An arginine in a loop of the target, flanked in sequence by a glutamate and a glycine, is the most distinctive residue of this site, which also spans neighboring strands and helices. The target is immunity protein 35 of a polymorphic toxin system from Actinomycetes, possibly a single domain of it, and the binder is an antibody Fv. All structures are computed, so every effect on binding is a prediction rather than a measurement.

Target sequence: MNIQELSALLQSKGVPADAYSIGSDSNESYCLLLEQGSWHVYYSERGNRNEERVYTSEADACQALLDMLLRDRTVQSYMRDN

Starting binder: VH: DVQLQESGPSLVKPSQTLSLTCSVTGDSGIYFVWSWIRKFPGNRLEYMGYVNQNGYAYYNPSLKSRISITRDTSKNQYYLDLNSVTTEDTATYYCANTRRNYWGQGTLVTVSA VL: DIVLTQSPATLSVTPGNSVSLSCRASQSATYKLHWYQQKSHESPRLLIKYYPQRASGIPSRFRGRGRGTRFRLSINSVETEDFGMYFCQQSYGNNATFGGGTKLEIK

Structure prediction before any mutation:
């Protein structure tokens, strides 16, 4: 799974668009970005990176972002209400 | 366990600088975001700004020319400086990490001639 | 900056009745809206952390609802300890603005 496929999957599942950010940091969002050849996945808190994971594979990073979003209780509640 | 306490003067004269310290004890808070928030006498809350684990500070645009938020990580202390105060700066001042729901007890600062 | 508009400014209620407090955001804040209670001389008490979760130790009579730009805090069977100020806050922006507050008072 690449980032284009991930974006489509998240939209189809009803994940709020402002819950995640692919390619850039966004405050109070789960972020996925490529830095110096490595894929970083984390939750952004005002420039702090919480629960950061680093992957060599785009596919592993995409799966990690998906898993973080689907386990988030607030995201789950929003998806259920839709 | 994280404990927070605000300290500083309770009375400041107009045109002076209001300076407060947030002392954090218990656990290491140097990896957290620390915010300053104030409550005015009319019970209105204002978010003032924050400093993050990398030393980056953000300031509410309404205060940007007057405010400074700094830290000393060796002391686990976080500082608020508000320049050129007026009576409208009379408020109870809090330090907090809102994501983790840590709040100080607050300190009332009165600006009066 | 995201502006939060709370209504009503004051809400009078007899203990035992239920109420609903309104917060409207100038742009979508669905994922990142919080509710606080503040009594005189106390620090803000977190009620709802990141819509719609109750914070730890908050009684089930407090419930957060809403999405997009419109949010409500419901209090079922108001108790005497519930009187005080209620604020919504958003954490989406760097300026984590508060609403103007609703005063809940005894009727």
């Amino acid at each position: 799974m690449n980032i284009q496929e991930l974006s489509a999957l998240l939209q189809s599942k009803g994940v709020p668009a402002d819950a995640y950010s692919i390619g850039s940091d966004s405050n109070e969002s789960y972020c996925l970005l490529l830095e110096q050849g490595s894929w970083h996945v984390y939750y952004s808190e005002r420039g702090n990176r919480n629960e950061e994971r680093v992957y060599t594979s785009e596919a592993d990073a995409c799966q990690a972002l998906l898993d973080m979003l689907l386990r988030d209780r607030t995201v789950q509640s929003y998806m259920r209400d839709n | 366990d994280v404990q927070l306490q605000e300290s500083g003067p309770s009375l400041v004269k107009p045109s002076q600088t209001l300076s407060l310290t947030c002392s954090v004890t218990g656990d290491s808070g140097i990896y957290f975001v620390w915010s300053w928030i104030r409550k005015f006498p009319g019970n209105r809350l204002e978010y003032m700004g924050y400093v993050n684990q990398n030393g980056y500070a953000y300031y509410n645009p309404s205060l940007k020319s007057r405010i400074s938020i700094t830290r000393d990580t060796s002391k686990n202390q976080y500082y608020l400086d508000l320049n050129s105060v007026t009576t409208e700066d009379t408020a109870t001042y809090y330090c907090a990490n809102t994501r983790r729901n840590y709040w100080g007890q607050g300190t009332l600062v009165t600006v009066s001639a | 900056d995201i502006v939060l508009t709370q209504s009503p400014a004051t809400l009078s209620v007899t203990p035992g009745n239920s109420v609903s407090l309104s917060c409207r955001a100038s742009q979508s804040a669905t994922y990142k809206l919080h509710w606080y209670q503040q009594k005189s001389h106390e620090s803000p008490r977190l009620l709802i952390k990141y819509y719609p979760q109750r914070a730890s130790g908050i009684p089930s009579r407090f419930r957060g609802r809403g999405r997009g730009t419109r949010f409500r805090l419901s209090i079922n069977s108001v108790e005497t300890e519930d009187f005080g100020m209620y604020f919504c806050q958003q954490s989406y922006g760097n300026n984590a603005t508060f609403g103007g507050g609703t005063k809940l008072e005894i009727k």

Numbering is sequential along each chain. Binder residues are marked heavy or light, and each design is compared with the template, the best binder up to that point.

The first design carries light S91->D. This CDR-L3 serine rests against target E28, and its backbone hydrogen bonds to target N27 and R46. The substitution likely worsens binding. The aspartate forms a salt bridge with R46 but sits close to E28, and repulsion between the acids may outweigh the gain.

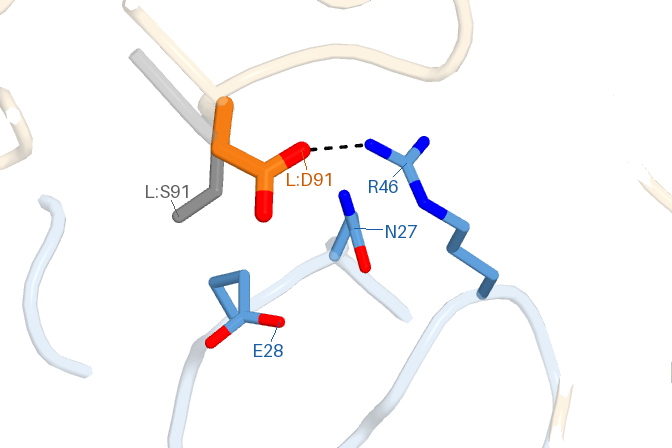
Light S91->D with target N27, E28 and R46; in close-ups the old side chain is gray, the new one orange and the target blue. In every panel, a dashed line is a polar contact in that particular model; some don't hold up in repeat predictions, and the text doesn't count them.

Heavy N52->R replaces a CDR-H2 asparagine that hydrogen bonds to the backbone of target R46. The binder is expected to attach about as firmly as before. Arginine keeps the bond and also lies against target G47, suggesting that either polar side chain can serve.

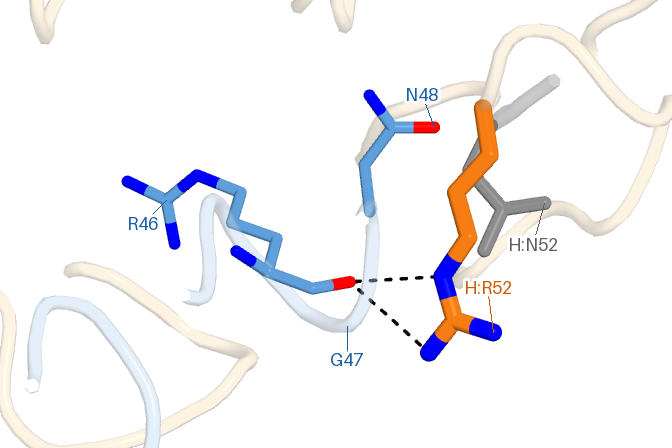
Heavy N52->R with target R46, G47 and N48.

Heavy R99->G removes a CDR-H3 side chain that lies across target Y43 and E45. Engagement will likely be impaired. Glycine makes no lasting contact, so the loss of packing against this strand, perhaps with added loop flexibility, is a plausible cause.

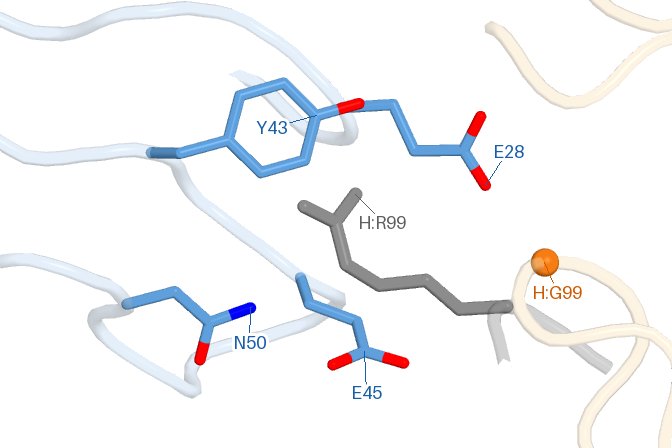
Heavy R99->G with target E28, Y43, E45 and N50.

Light Y31->H alters a CDR-L1 tyrosine that contacts target A19, T74 and V75 and hydrogen bonds to target D72. Predicted affinity is essentially unchanged. Histidine stays against A19 and both touches and hydrogen bonds to target D18, apparently trading one set of contacts for a comparable one.

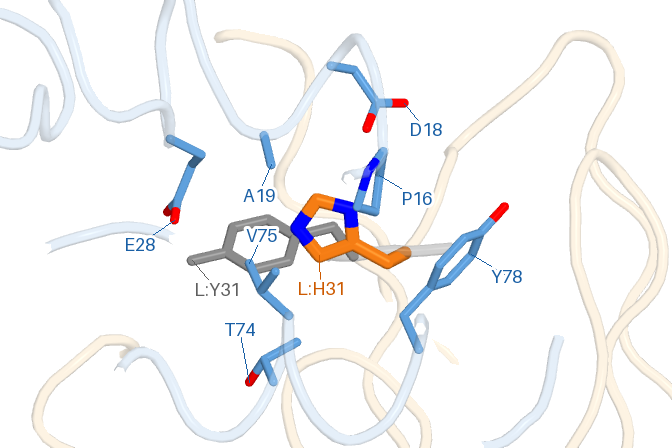
Light Y31->H with target P16, D18, A19, E28, T74, V75 and Y78.

Light Y50->E changes a CDR-L2 tyrosine that hydrogen bonds to target E28 and, through its backbone, to target T74. Binding likely stays about the same. The glutamate touches and hydrogen bonds to T74 but brings a like charge near E28. A new salt bridge from heavy R99 to E28 may offset this.

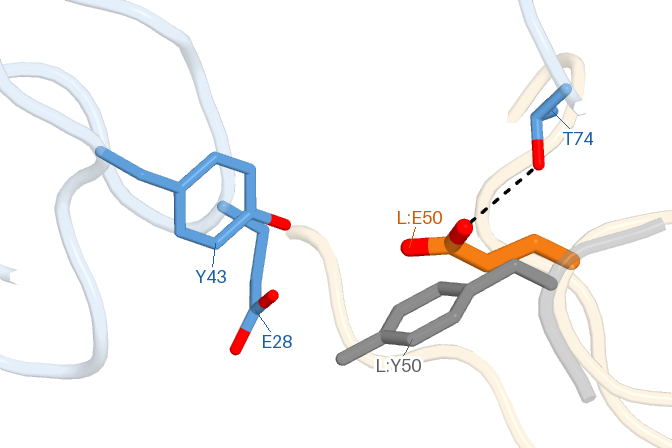
Light Y50->E with target E28, Y43 and T74.

Light Y50->H replaces the same tyrosine, the partner of target E28 and T74. The modeled binder holds on with similar firmness. Histidine only rests against T74, so the tyrosine's bond to E28 seems dispensable.

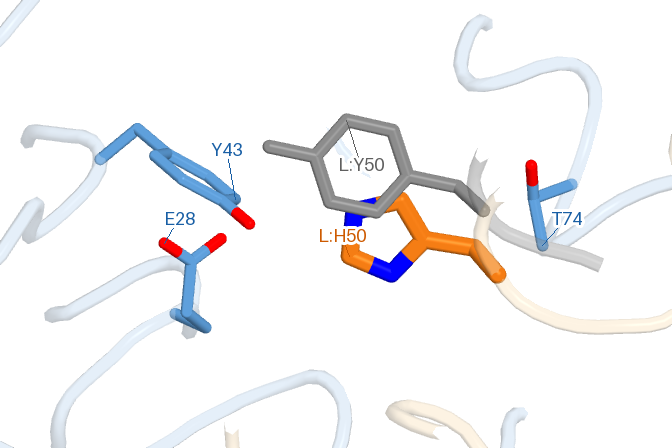
Light Y50->H with target E28, Y43 and T74.

Light T30->S removes a methyl group from a CDR-L1 residue that leans on target Y78. Engagement will likely be enhanced, and this design becomes the template. Serine instead touches and hydrogen bonds to target D18, while the light Y51 backbone gains a bond to Y78. The smaller side chain may let the hydroxyl reach the carboxylate more easily.

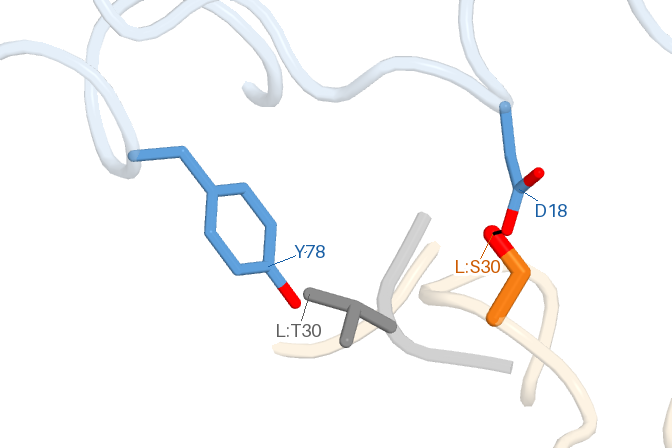
Light T30->S with target D18 and Y78.

Light Y51->M changes a CDR-L2 residue whose contact in the template is that backbone bond to target Y78. Predicted affinity improves, and the substitution joins light S30 in the template. Methionine keeps the bond and adds no contact itself, but light P52 now meets Y78 and light framework R67 meets target P16. The more flexible side chain may let its neighbors settle closer, though the contacts do not establish this.

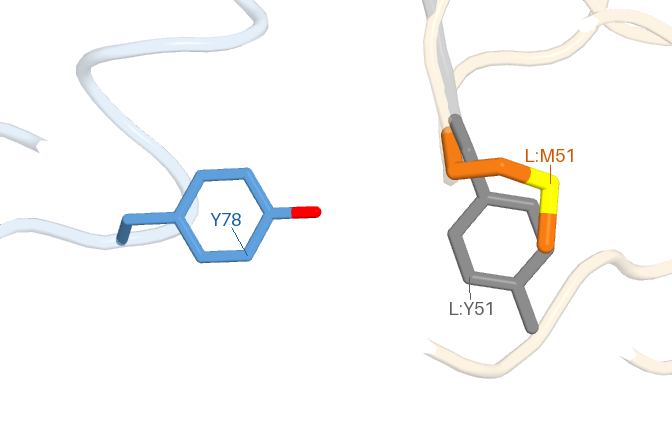
Light Y51->M with target Y78.

Heavy Y31->G strips the ring from a CDR-H1 residue whose backbone hydrogen bonds to target N48. Binding likely changes little. Glycine preserves that bond, which needs no side chain. The salt bridge from heavy R100 to target E45 disappears in this model, without evident cost.

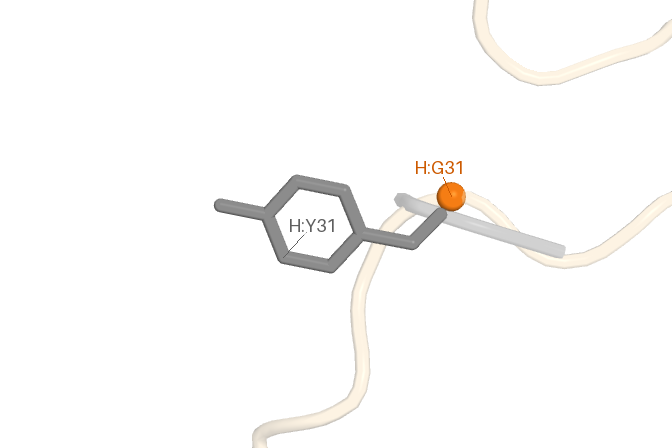
Heavy Y31->G, with no target residue near enough to be drawn.

Light Q53->I replaces a CDR-L2 glutamine that hydrogen bonds to target R73 and lies against R73 and T74. Attachment is expected to be about equally firm. Isoleucine loses the bond but touches both residues, suggesting that packing suffices on this helix.

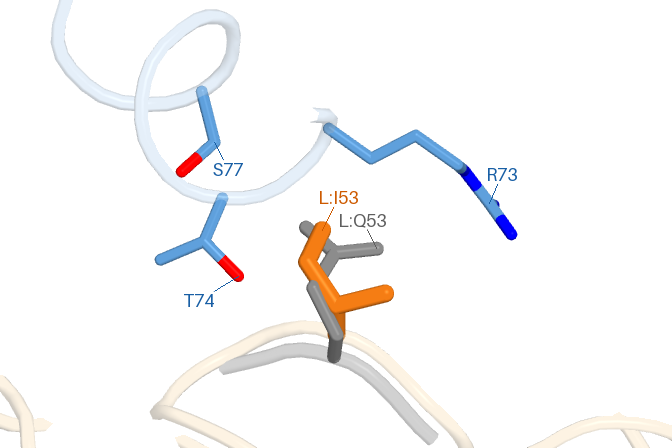
Light Q53->I with target R73, T74 and S77.

Heavy Y31->Q returns to the tyrosine whose backbone bonds to target N48. Engagement will likely be preserved. The bond persists, as with glycine, so side-chain identity appears to matter little here.

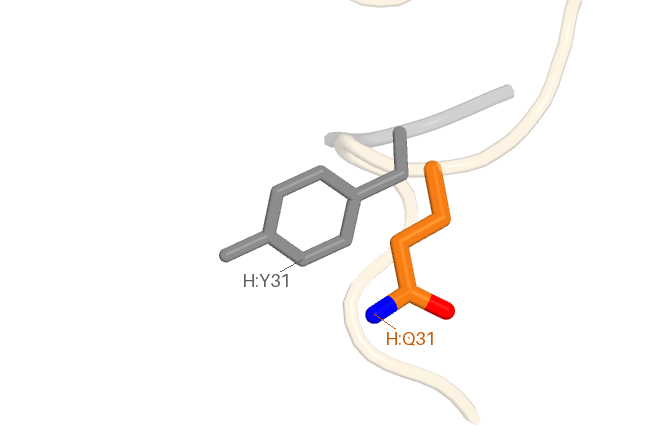
Heavy Y31->Q, with no target residue near enough to be drawn.

Heavy Y50->G removes a CDR-H2 ring that sits against target R46. Predicted affinity is greatly reduced. Glycine has no stable contact, heavy V33 and N52 also lose their hold on R46, and the heavy Y31 bond to target N48 breaks. The ring probably supports the arginine, as aromatic faces often do, and thereby positions the surrounding loop.

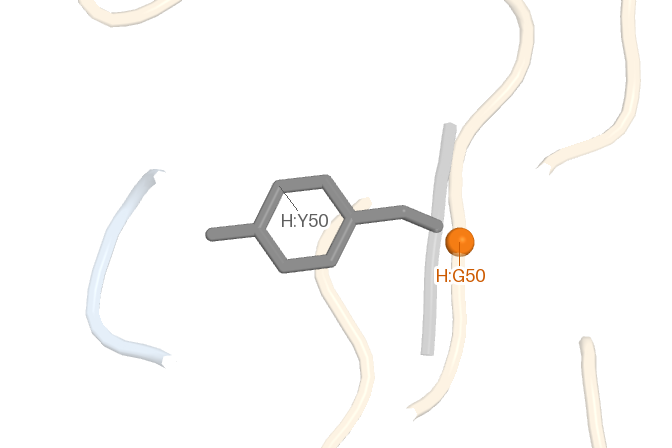
Heavy Y50->G, with the previous binder overlaid on the new pose and no target residue near enough to be drawn.

Light S91->P replaces a serine that, in the current template, touches and hydrogen bonds to target E28, with a backbone bond to target N27. Binding is likely weaker. Proline still touches E28 and makes backbone bonds to N27 and target R46, but cannot hydrogen bond to E28. Together with the aspartate result, this suggests that a small, neutral hydrogen-bond donor suits the position.

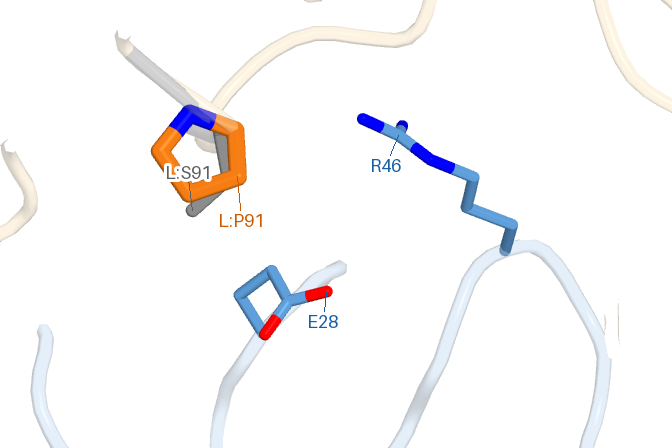
Light S91->P with target E28 and R46.

Heavy R100->F replaces the CDR-H3 arginine that forms a salt bridge with target E45. The binder is expected to attach far less firmly. Phenylalanine finds no lasting contact, and although heavy R99 takes over the bridge, heavy V33 loses E45 and target N48, and heavy Y31 loses N48. A bulky, uncharged ring probably fits poorly here.

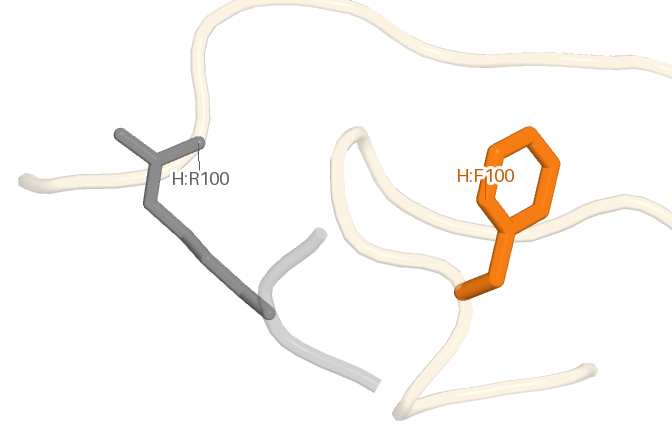
Heavy R100->F, with the previous binder overlaid on the new pose and no target residue near enough to be drawn.

Heavy R100->G removes the same partner of target E45 altogether. Engagement will likely be impaired, though less than with phenylalanine. Glycine makes no steady contact, and heavy R99 again pairs with E45, giving up its hydrogen bond to target Y43. Since the bridge alone vanishes harmlessly in the heavy G31 design, the arginine may also help organize its neighbors.

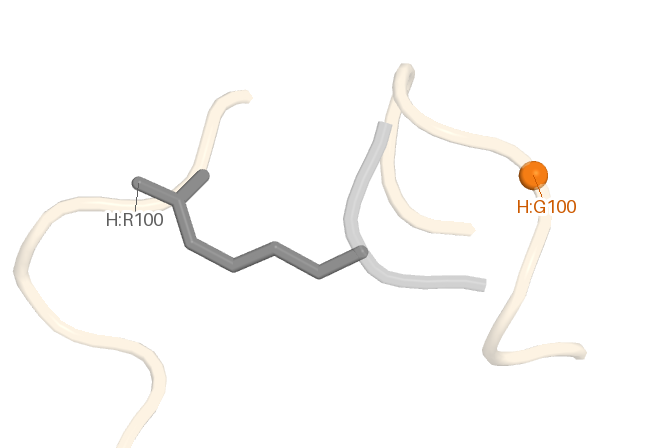
Heavy R100->G, with the previous binder overlaid on the new pose and no target residue near enough to be drawn.

Light N94->D changes a CDR-L3 asparagine that only grazes target N27 and R46. Predicted affinity is about the same. Aspartate gains a salt bridge and a backbone bond to R46, but the bond from light K32 to target S29 and the contact of light Y92 with target D18 are lost, which may cancel the benefit.

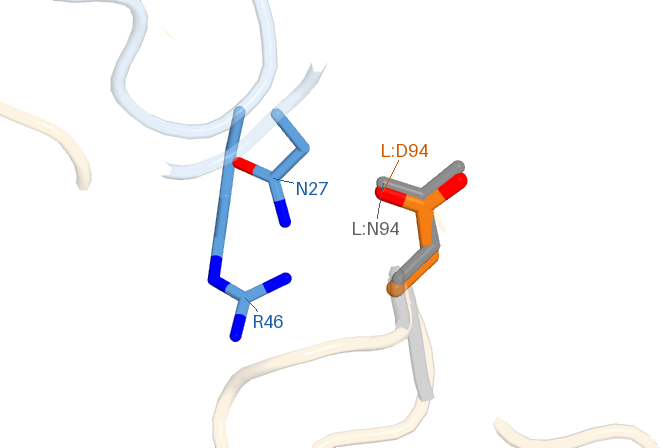
Light N94->D with target N27 and R46.

The best design overall carries light T30->S + Y51->M. It is predicted to bind far better than the starting binder, and its interface is modeled with confidence.

Final binder: VH: DVQLQESGPSLVKPSQTLSLTCSVTGDSGIYFVWSWIRKFPGNRLEYMGYVNQNGYAYYNPSLKSRISITRDTSKNQYYLDLNSVTTEDTATYYCANTRRNYWGQGTLVTVSA VL: DIVLTQSPATLSVTPGNSVSLSCRASQSASYKLHWYQQKSHESPRLLIKYMPQRASGIPSRFRGRGRGTRFRLSINSVETEDFGMYFCQQSYGNNATFGGGTKLEIK

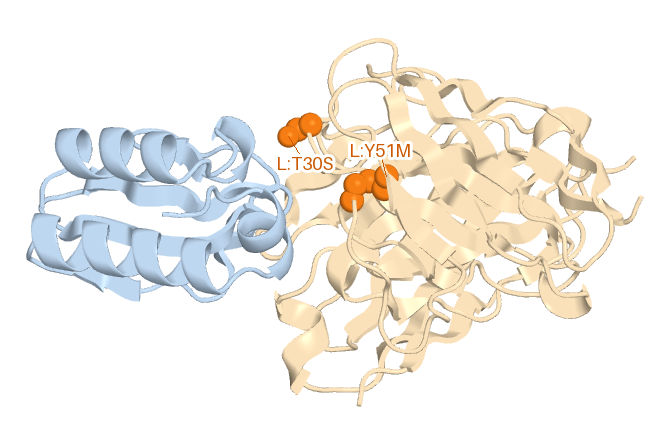
The final complex, with the target pale blue, the binder pale orange and side chains that differ from the start as orange spheres.

The predictions favor a heavy chain that holds the target segment from Y43 to N48, with an aromatic ring at heavy 50 against R46, arginine at heavy 100 facing E45, and a long side chain such as arginine at heavy 99 across Y43 and E45. On the light chain they favor serine at 30 for target D18, serine at 91 beside target E28, and methionine over tyrosine at 51 near target Y78. Heavy 31 and 52 and light 31, 50, 53 and 94 tolerate the substitutions tried, without predicted gain. The changes to avoid are glycine at heavy 50, 99 or 100, phenylalanine at heavy 100, and aspartate or proline at light 91. Neither added salt bridge to target R46 improves predicted binding, so a new charge pair is best judged together with its surroundings.